The target is a heavy-metal-associated domain-containing protein from Micromonosporaceae.

Target sequence: MHEAVTYHLIVSGLSGVLDAVSVNDTLQGLPGVHHAHTSARTGRCVVDADPTTCDPQQLATALTIAGYPTEVEHP

Starting nanobody, numbered sequentially rather than by an antibody scheme: QVQLQESGGGLVQAGGSLRLSCAASGSSFSLYDMDWDRQAPGKQRELVATIASSGNAYYADSVKGRFTISRDNAKNTVYLQMNSLKPEDTAVYYCNATRLSPRYPYEEYWGQGTQVTVSS

This is the structural model for those sequences.
Amino acid sequence: MHEAVTYHLIVSGLSGVLDAVSVNDTLQGLPGVHHAHTSARTGRCVVDADPTTCDPQQLATALTIAGYPTEVEHP
Amino acid sequence: QVQLQESGGGLVQAGGSLRLSCAASGSSFSLYDMDWDRQAPGKQRELVATIASSGNAYYADSVKGRFTISRDNAKNTVYLQMNSLKPEDTAVYYCNATRLSPRYPYEEYWGQGTQVTVSS
Repeated sequence: MHEAVTYHLIVSGLSGVLDAVSVNDTLQGLPGVHHAHTSARTGRCVVDADPTTCDPQQLATALTIAGYPTEVEHP
Repeated sequence: QVQLQESGGGLVQAGGSLRLSCAASGSSFSLYDMDWDRQAPGKQRELVATIASSGNAYYADSVKGRFTISRDNAKNTVYLQMNSLKPEDTAVYYCNATRLSPRYPYEEYWGQGTQVTVSS
């Protein structure tokens, strides 16, 4: 049974809904990511992921490389 | 449902300060991220600042170092302290409450807005 957690990210460089879709598609192609939901208005992104396979800094790095500067939001 | 009421707007000279407040009513304020957006005449609405339910805050580049967002979960209130105000900050400022979930519909509630006018 996989345990899932929700990671929180702050994404920059979103010009509209199509950028939010691109962010979600990028994340969902990465190992351990189950689902992602991004707000184009706020830049907030939440990711349902397997913590044993998926590290939140790796997600932020992948988005930054894809052209969307991203930070991990820690509690 | 969350209902939001902004206050604290007004007319201020350039270089001055204002503190906006947004009182929330309804359930579970502590679960929501809170944002301030602004819209100047003829311009698109833009995010000014956002504060997570956890208390972490993020800002638009145009206001970094001048504006501070904060929240008081005991009072169900979010604040925007605006210092070193410029005429370019003139806008209607909107408070909003949001909850983003990976698998469930996005929740988003807006206040009516409060006018901030910065004269030179």

All structures and effects on binding described here are computed, not measured.

## Mutant 1: P102G

Problem: What happens when P102G replaces a proline in the binder's CDR3 loop with glycine?

Solution: The substitution is predicted to impair binding severely. P102 rests against target T6, V46 and D48, whereas the glycine mutant cannot be placed reliably on the target. The proline ring probably supplies both contact surface and loop stiffness. The starting design remains the running best.

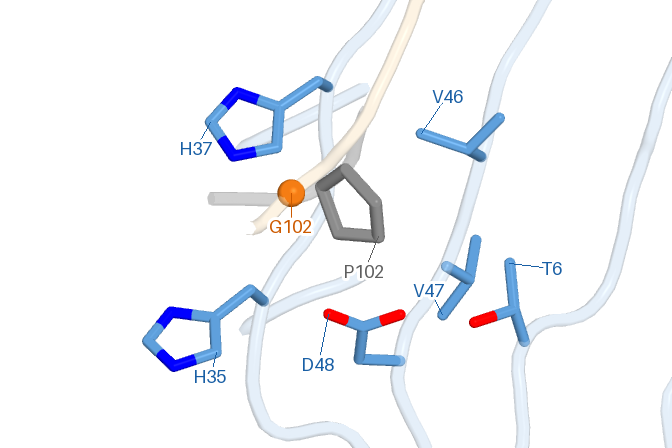
P102G near target T6, H35, V46 and D48, with the old side chain in gray, the new residue in orange and target residues in blue. In every panel, a dashed line is a polar contact in that particular model; a bond that most other predictions lack is treated as absent in the text.

## Mutant 2: N96I

Problem: How does the binder respond to N96I, a polar-to-hydrophobic change at the base of CDR3?

Solution: The predicted effect is positive. N96 hydrogen-bonds to target R41, while I96 lies against it. Binder D35, D37 and E108 already pair with that arginine's charge, so nonpolar cover may be worth more than another polar partner. Although binder R103 loses touch with target H35, this mutant becomes the running best.

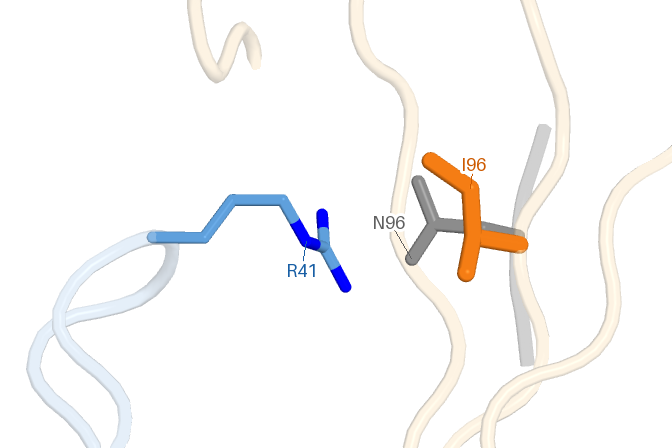
N96I beside target R41.

## Mutant 3: Y58R and R103Y

Problem: What follows from combining Y58R in CDR2 with R103Y in CDR3?

Solution: Together they are predicted to improve binding. R58 keeps the tyrosine's contact with target I10, gives up E73 and sits near the similarly charged R44. Y103 trades a salt bridge to target D48 for a hydrogen bond, and lies against H35 and D48.

Elsewhere, binder Y106 meets target S39 and hydrogen-bonds to it, while binder L47, T50 and N56 lose packing against target T42, R44 and E73, respectively. Neither substitution can be credited alone, and both are carried forward.

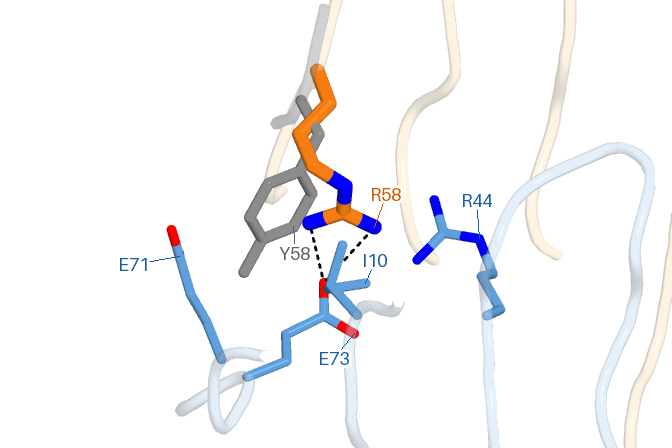
Y58R among target I10, R44, E71 and E73.

## Mutant 4: Y103K

Problem: Does it matter if Y103K returns a positive charge to this CDR3 position?

Solution: Predicted binding is about the same. Lysine retains contact with target H35 but loses the tyrosine's interactions with D48. Binder P102 now also reaches H35, and binder Y106 leaves target S39. The lost hydrogen bonds therefore seem dispensable here. The running best keeps Y103.

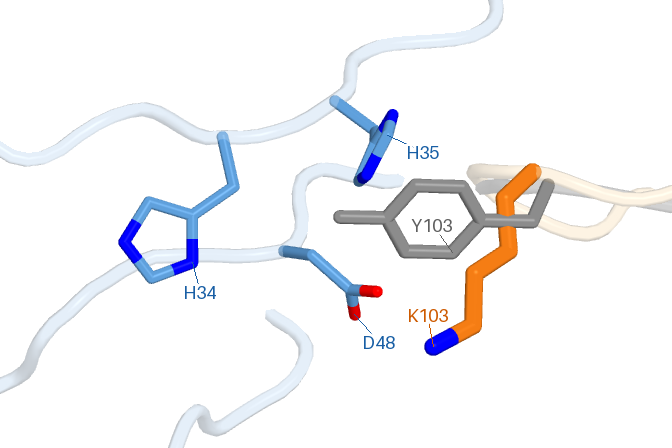
Y103K with target H34, H35 and D48.

## Mutant 5: L100F

Problem: What does an aromatic ring do in CDR3 when introduced by L100F?

Solution: It is computed to be strongly unfavorable. Leucine nestles among target H37, R44, C45 and V46, but phenylalanine reaches only H37 and V46. Binder Y106 gains contact with H37, yet the hydrogen bonds from binder S101 to H37 and Y106 to target S39 disappear, as does binder Y103's contact with target H35. The ring probably fits poorly and displaces the loop, and L100 stays.

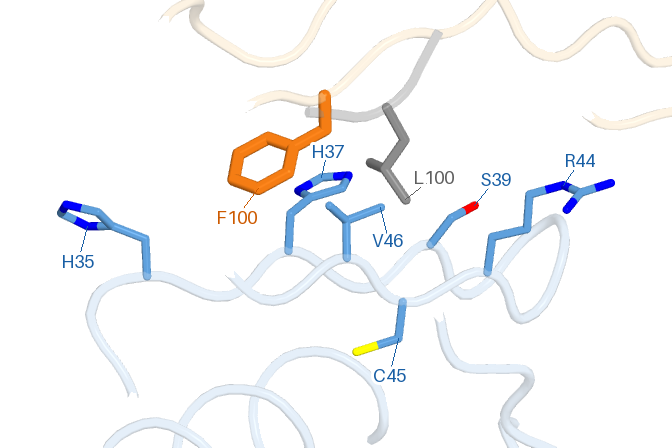
L100F facing target H37, R44, C45 and V46.

## Mutant 6: L100E and S101Q

Problem: How do the neighboring CDR3 substitutions L100E and S101Q fare together?

Solution: The pair is predicted to be very harmful. E100 touches target H37 and V46 and hydrogen-bonds to H37, but loses R44 and C45. Q101 lacks serine's backbone hydrogen bond to H37. Binder Y106 leaves target S39, while binder S54 meets target P75. Burying a charge in leucine's place may be costly, though the substitutions are not tested separately. Neither is kept.

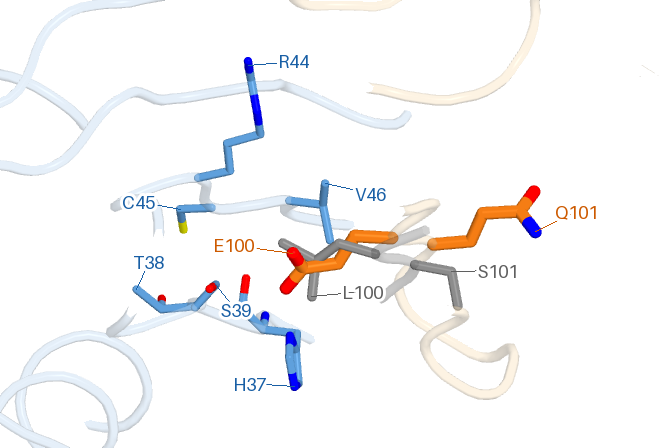
L100E and S101Q near target H37, S39, R44, C45 and V46.

## Mutant 7: D35E

Problem: D35E lengthens an acidic CDR1 side chain by one carbon. What is the effect?

Solution: It is predicted to impair binding. Either acid forms a salt bridge with target R41. Elsewhere, binder R58 moves from target R44 to pair with E71, and binder Y106 loses its hydrogen bond to target S39. These contacts do not clearly explain the result, though the shorter acid may fit with less strain. D35 is retained.

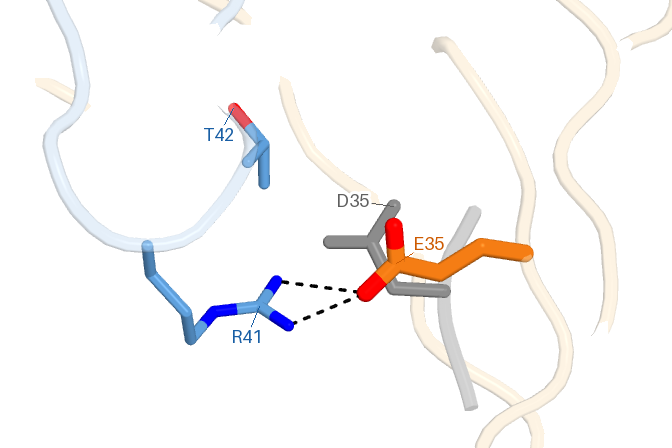
D35E next to target R41 and T42.

## Mutant 8: D35N

Problem: What if D35N keeps the size of that side chain and removes its charge?

Solution: The predicted effect is strongly negative. The salt bridge to target R41 vanishes, leaving asparagine only grazing R41 and T42, and binder Y106 parts from target S39. Since glutamate costs less, charge appears to matter more than exact length. The running best is unchanged.

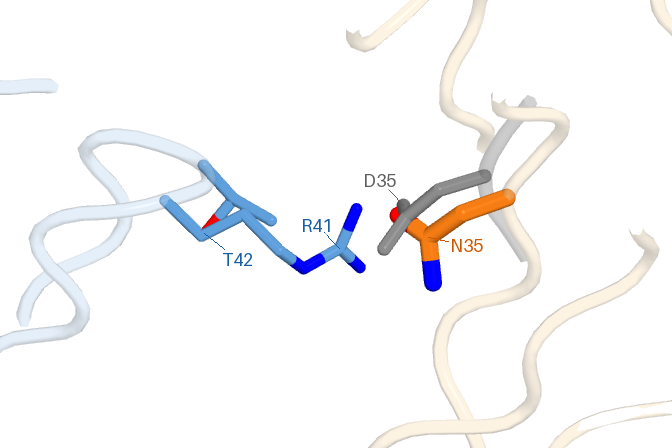
D35N alongside target R41 and T42.

## Mutant 9: N56V and S101Y

Problem: How does N56V in CDR2 perform together with S101Y in CDR3?

Solution: This combination is computed to be unfavorable. Valine cannot make asparagine's hydrogen bond to the backbone of target H74 and leans on P75 instead. Y101 preserves the bond to target H37, which uses the binder's backbone. The lost H74 bond is a plausible cause, but tyrosine's bulk could also contribute. Both substitutions are dropped.

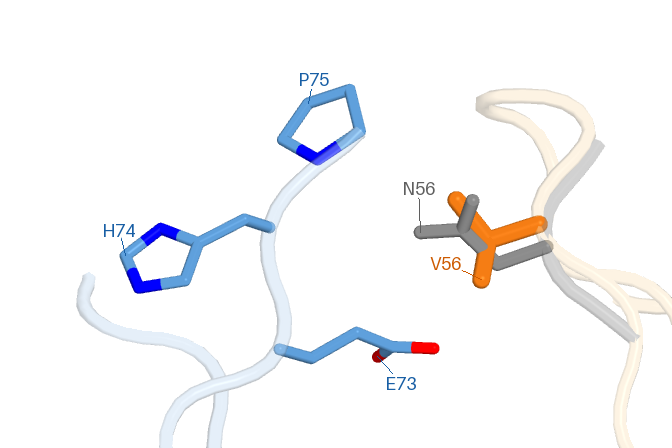
N56V near target E73, H74 and P75.

## Mutant 10: Y104A

Problem: What comes of trimming a CDR3 tyrosine to a methyl group with Y104A?

Solution: The trim is predicted to be helpful. Both residues merely brush target H37, so the contacts do not explain the gain. A smaller side chain might let the loop settle more easily. Y104A joins the running best.

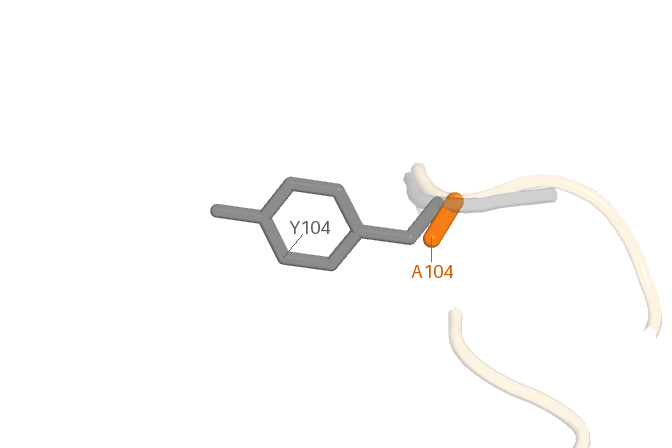
Y104A, with no target residue close enough to be drawn.

## Mutant 11: R58G

Problem: What does R58G, which removes a charged CDR2 side chain, do to the design?

Solution: It is predicted to impair binding greatly. In the running best, R58 lies against target I10 and hydrogen-bonds to the backbone of T42, despite the nearby positive charge of R44. Glycine makes no lasting contact. Arginine's interactions apparently outweigh any repulsion, and glycine may also loosen the backbone. R58 stays.

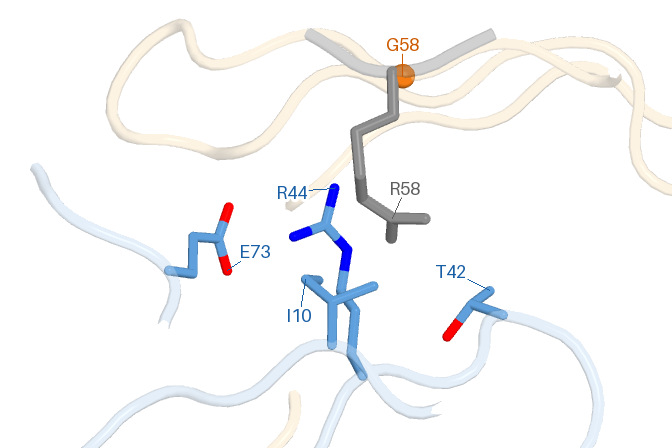
R58G with target I10, T42, R44 and E73.

## Mutant 12: D33G

Problem: How does the binder fare when D33G takes an acid out of CDR1?

Solution: The change is computed to be highly unfavorable. D33 both presses against target R44 and forms a salt bridge with it, while glycine has no stable partner. A new hydrogen bond from binder Y106 to target R41 does not appear to compensate. The mutant is set aside.

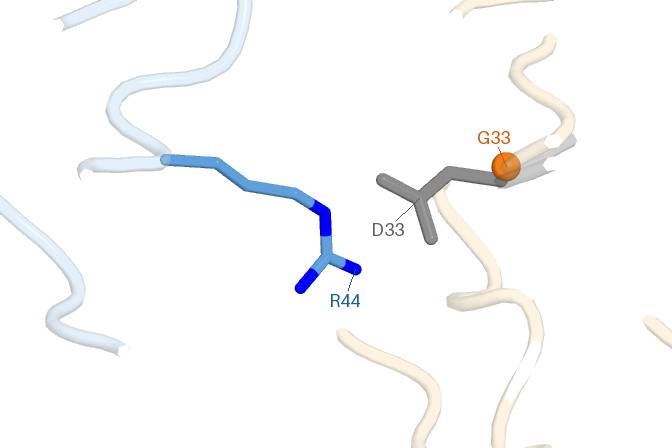
D33G opposite target R44.

## Mutant 13: D33Y

Problem: And if D33Y puts a large aromatic side chain at the same position?

Solution: The predicted effect is sharply negative. Tyrosine still touches target R44 and adds a hydrogen bond to target H8, and binder R58 no longer sits close to R44's charge. The salt bridge is gone, however, suggesting that contact alone cannot replace charge pairing. D33 remains.

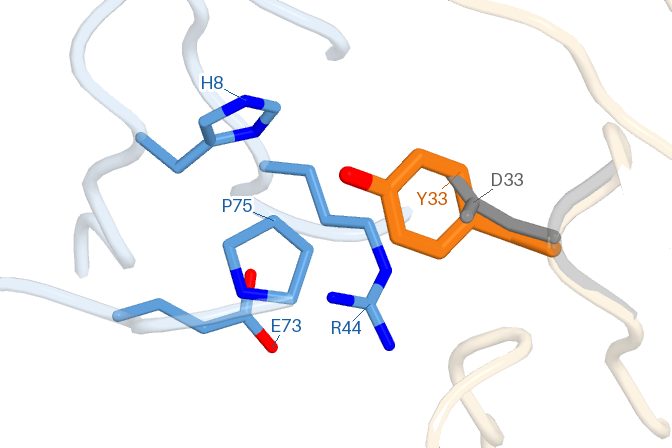
D33Y among target H8, R44, E73 and P75.

## Mutant 14: D33E and R58Y

Problem: What results when D33E lengthens the CDR1 acid and R58Y restores the original CDR2 tyrosine?

Solution: The pair is predicted to be harmful. E33 touches target R44 without forming the salt bridge, hinting that geometry matters as well as charge. Y58 contacts target I10 and E73 but lacks arginine's bond to the T42 backbone. Either loss could be responsible, and neither substitution is adopted.

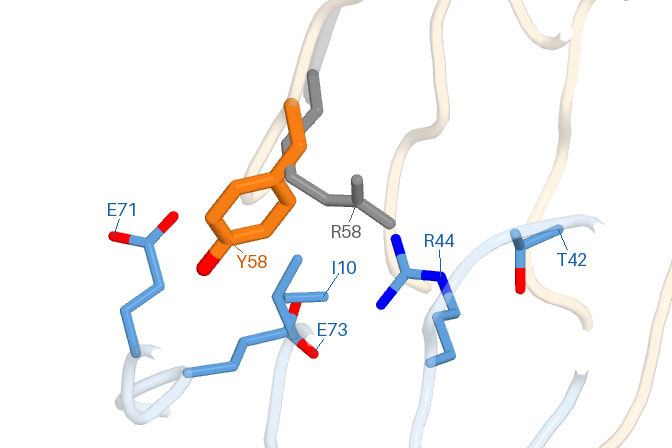
R58Y near target I10, T42, R44 and E73.

## Mutant 15: I51V

Problem: Does shortening a hydrophobic CDR2 residue through I51V make a difference?

Solution: It is predicted to be harmless, with no clear gain. Isoleucine and valine each make only glancing contact with target R44, so the missing carbon probably matters little to the interface. The running best keeps I51.

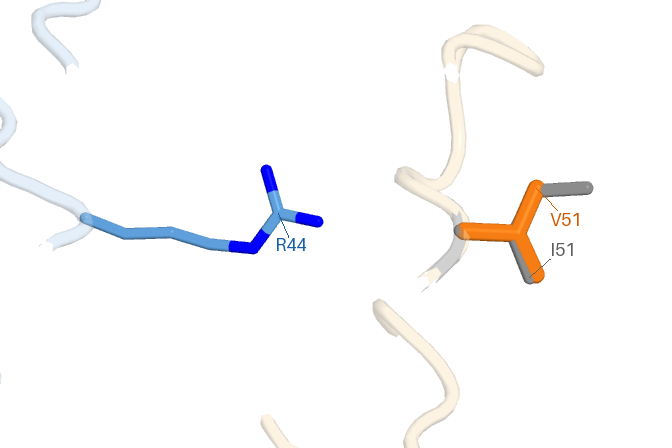
I51V with target R44.

## Mutant 16: D33L and D35N

Problem: What happens when D33L and D35N make both of these CDR1 positions neutral?

Solution: The mutant is computed to be very unfavorable. The aspartates form salt bridges with target R44 and R41, respectively, and without them no dependable bound arrangement emerges. This fits the earlier single substitutions at both positions, although leucine's own effect is not isolated. Both aspartates are retained.

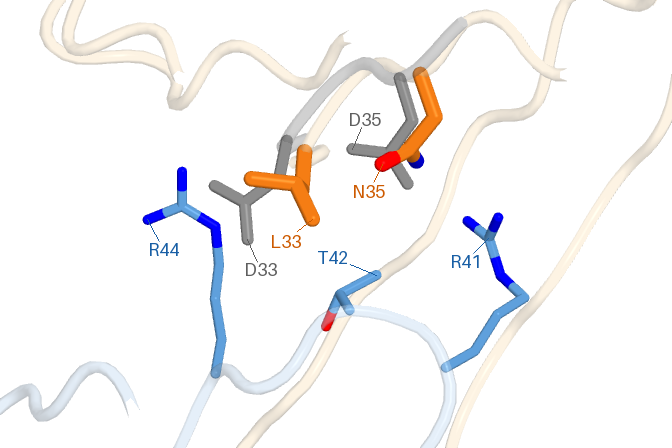
D33L and D35N near target R41, T42 and R44.

## Mutant 17: R58N

Problem: How does a shorter, neutral polar residue serve in CDR2 with R58N?

Solution: R58N is predicted to be highly harmful. Asparagine only skims target R44 and E73, losing arginine's contact with I10 and its bond to the T42 backbone. As with glycine, insufficient reach is a likely reason. R58 is kept.

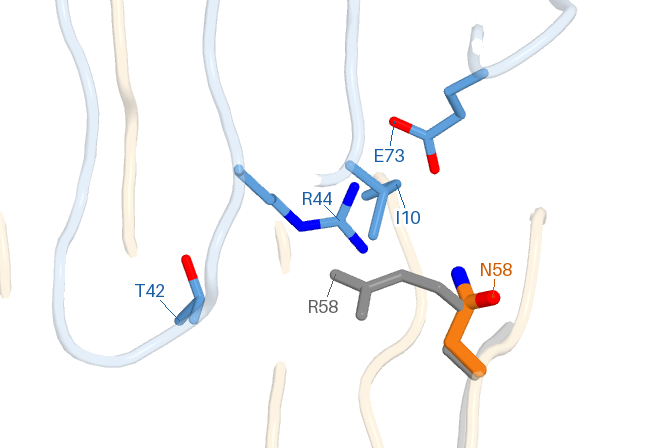
R58N among target I10, T42, R44 and E73.

## What this target wants

The best design overall carries Y58R, N96I, R103Y and Y104A, and is predicted to bind far better than the starting nanobody.

Final sequence: QVQLQESGGGLVQAGGSLRLSCAASGSSFSLYDMDWDRQAPGKQRELVATIASSGNARYADSVKGRFTISRDNAKNTVYLQMNSLKPEDTAVYYCIATRLSPYAPYEEYWGQGTQVTVSS

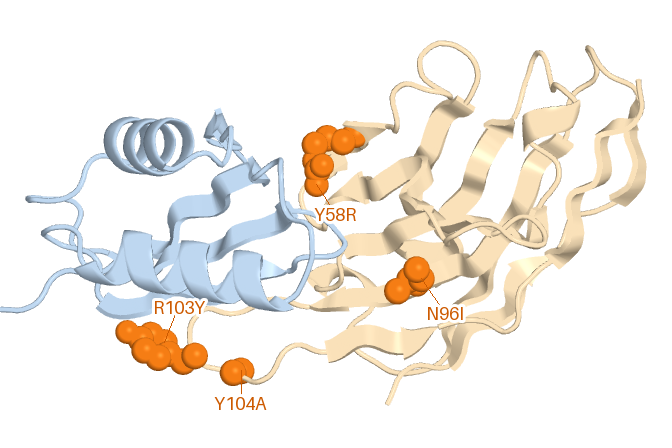
The whole final complex, with the target in pale blue, the binder in pale orange and the side chains that differ from the start as orange spheres.

The predictions favor acidic partners for the target's arginines. Binder D33 pairs with target R44, while binder D35, D37 and E108 surround target R41. Aspartate does best among the residues tried at 33 and 35. Binder I96 and W110 add nonpolar cover for R41, with isoleucine preferred to asparagine at 96.

Against the target's strands, the predictions favor leucine at binder position 100 and proline at 102, with a backbone hydrogen bond from 101 to target H37. Binder position 58 seems to need a side chain long enough to reach target I10, as arginine does. There is more freedom elsewhere in the binder: 103 accepts tyrosine or lysine, 51 accepts isoleucine or valine, and 104 does better with alanine than tyrosine.

The changes to avoid, according to the predictions, are removing the negative charge at 33 or 35, putting glycine or asparagine at 58, enlarging L100 to phenylalanine and replacing P102 with glycine.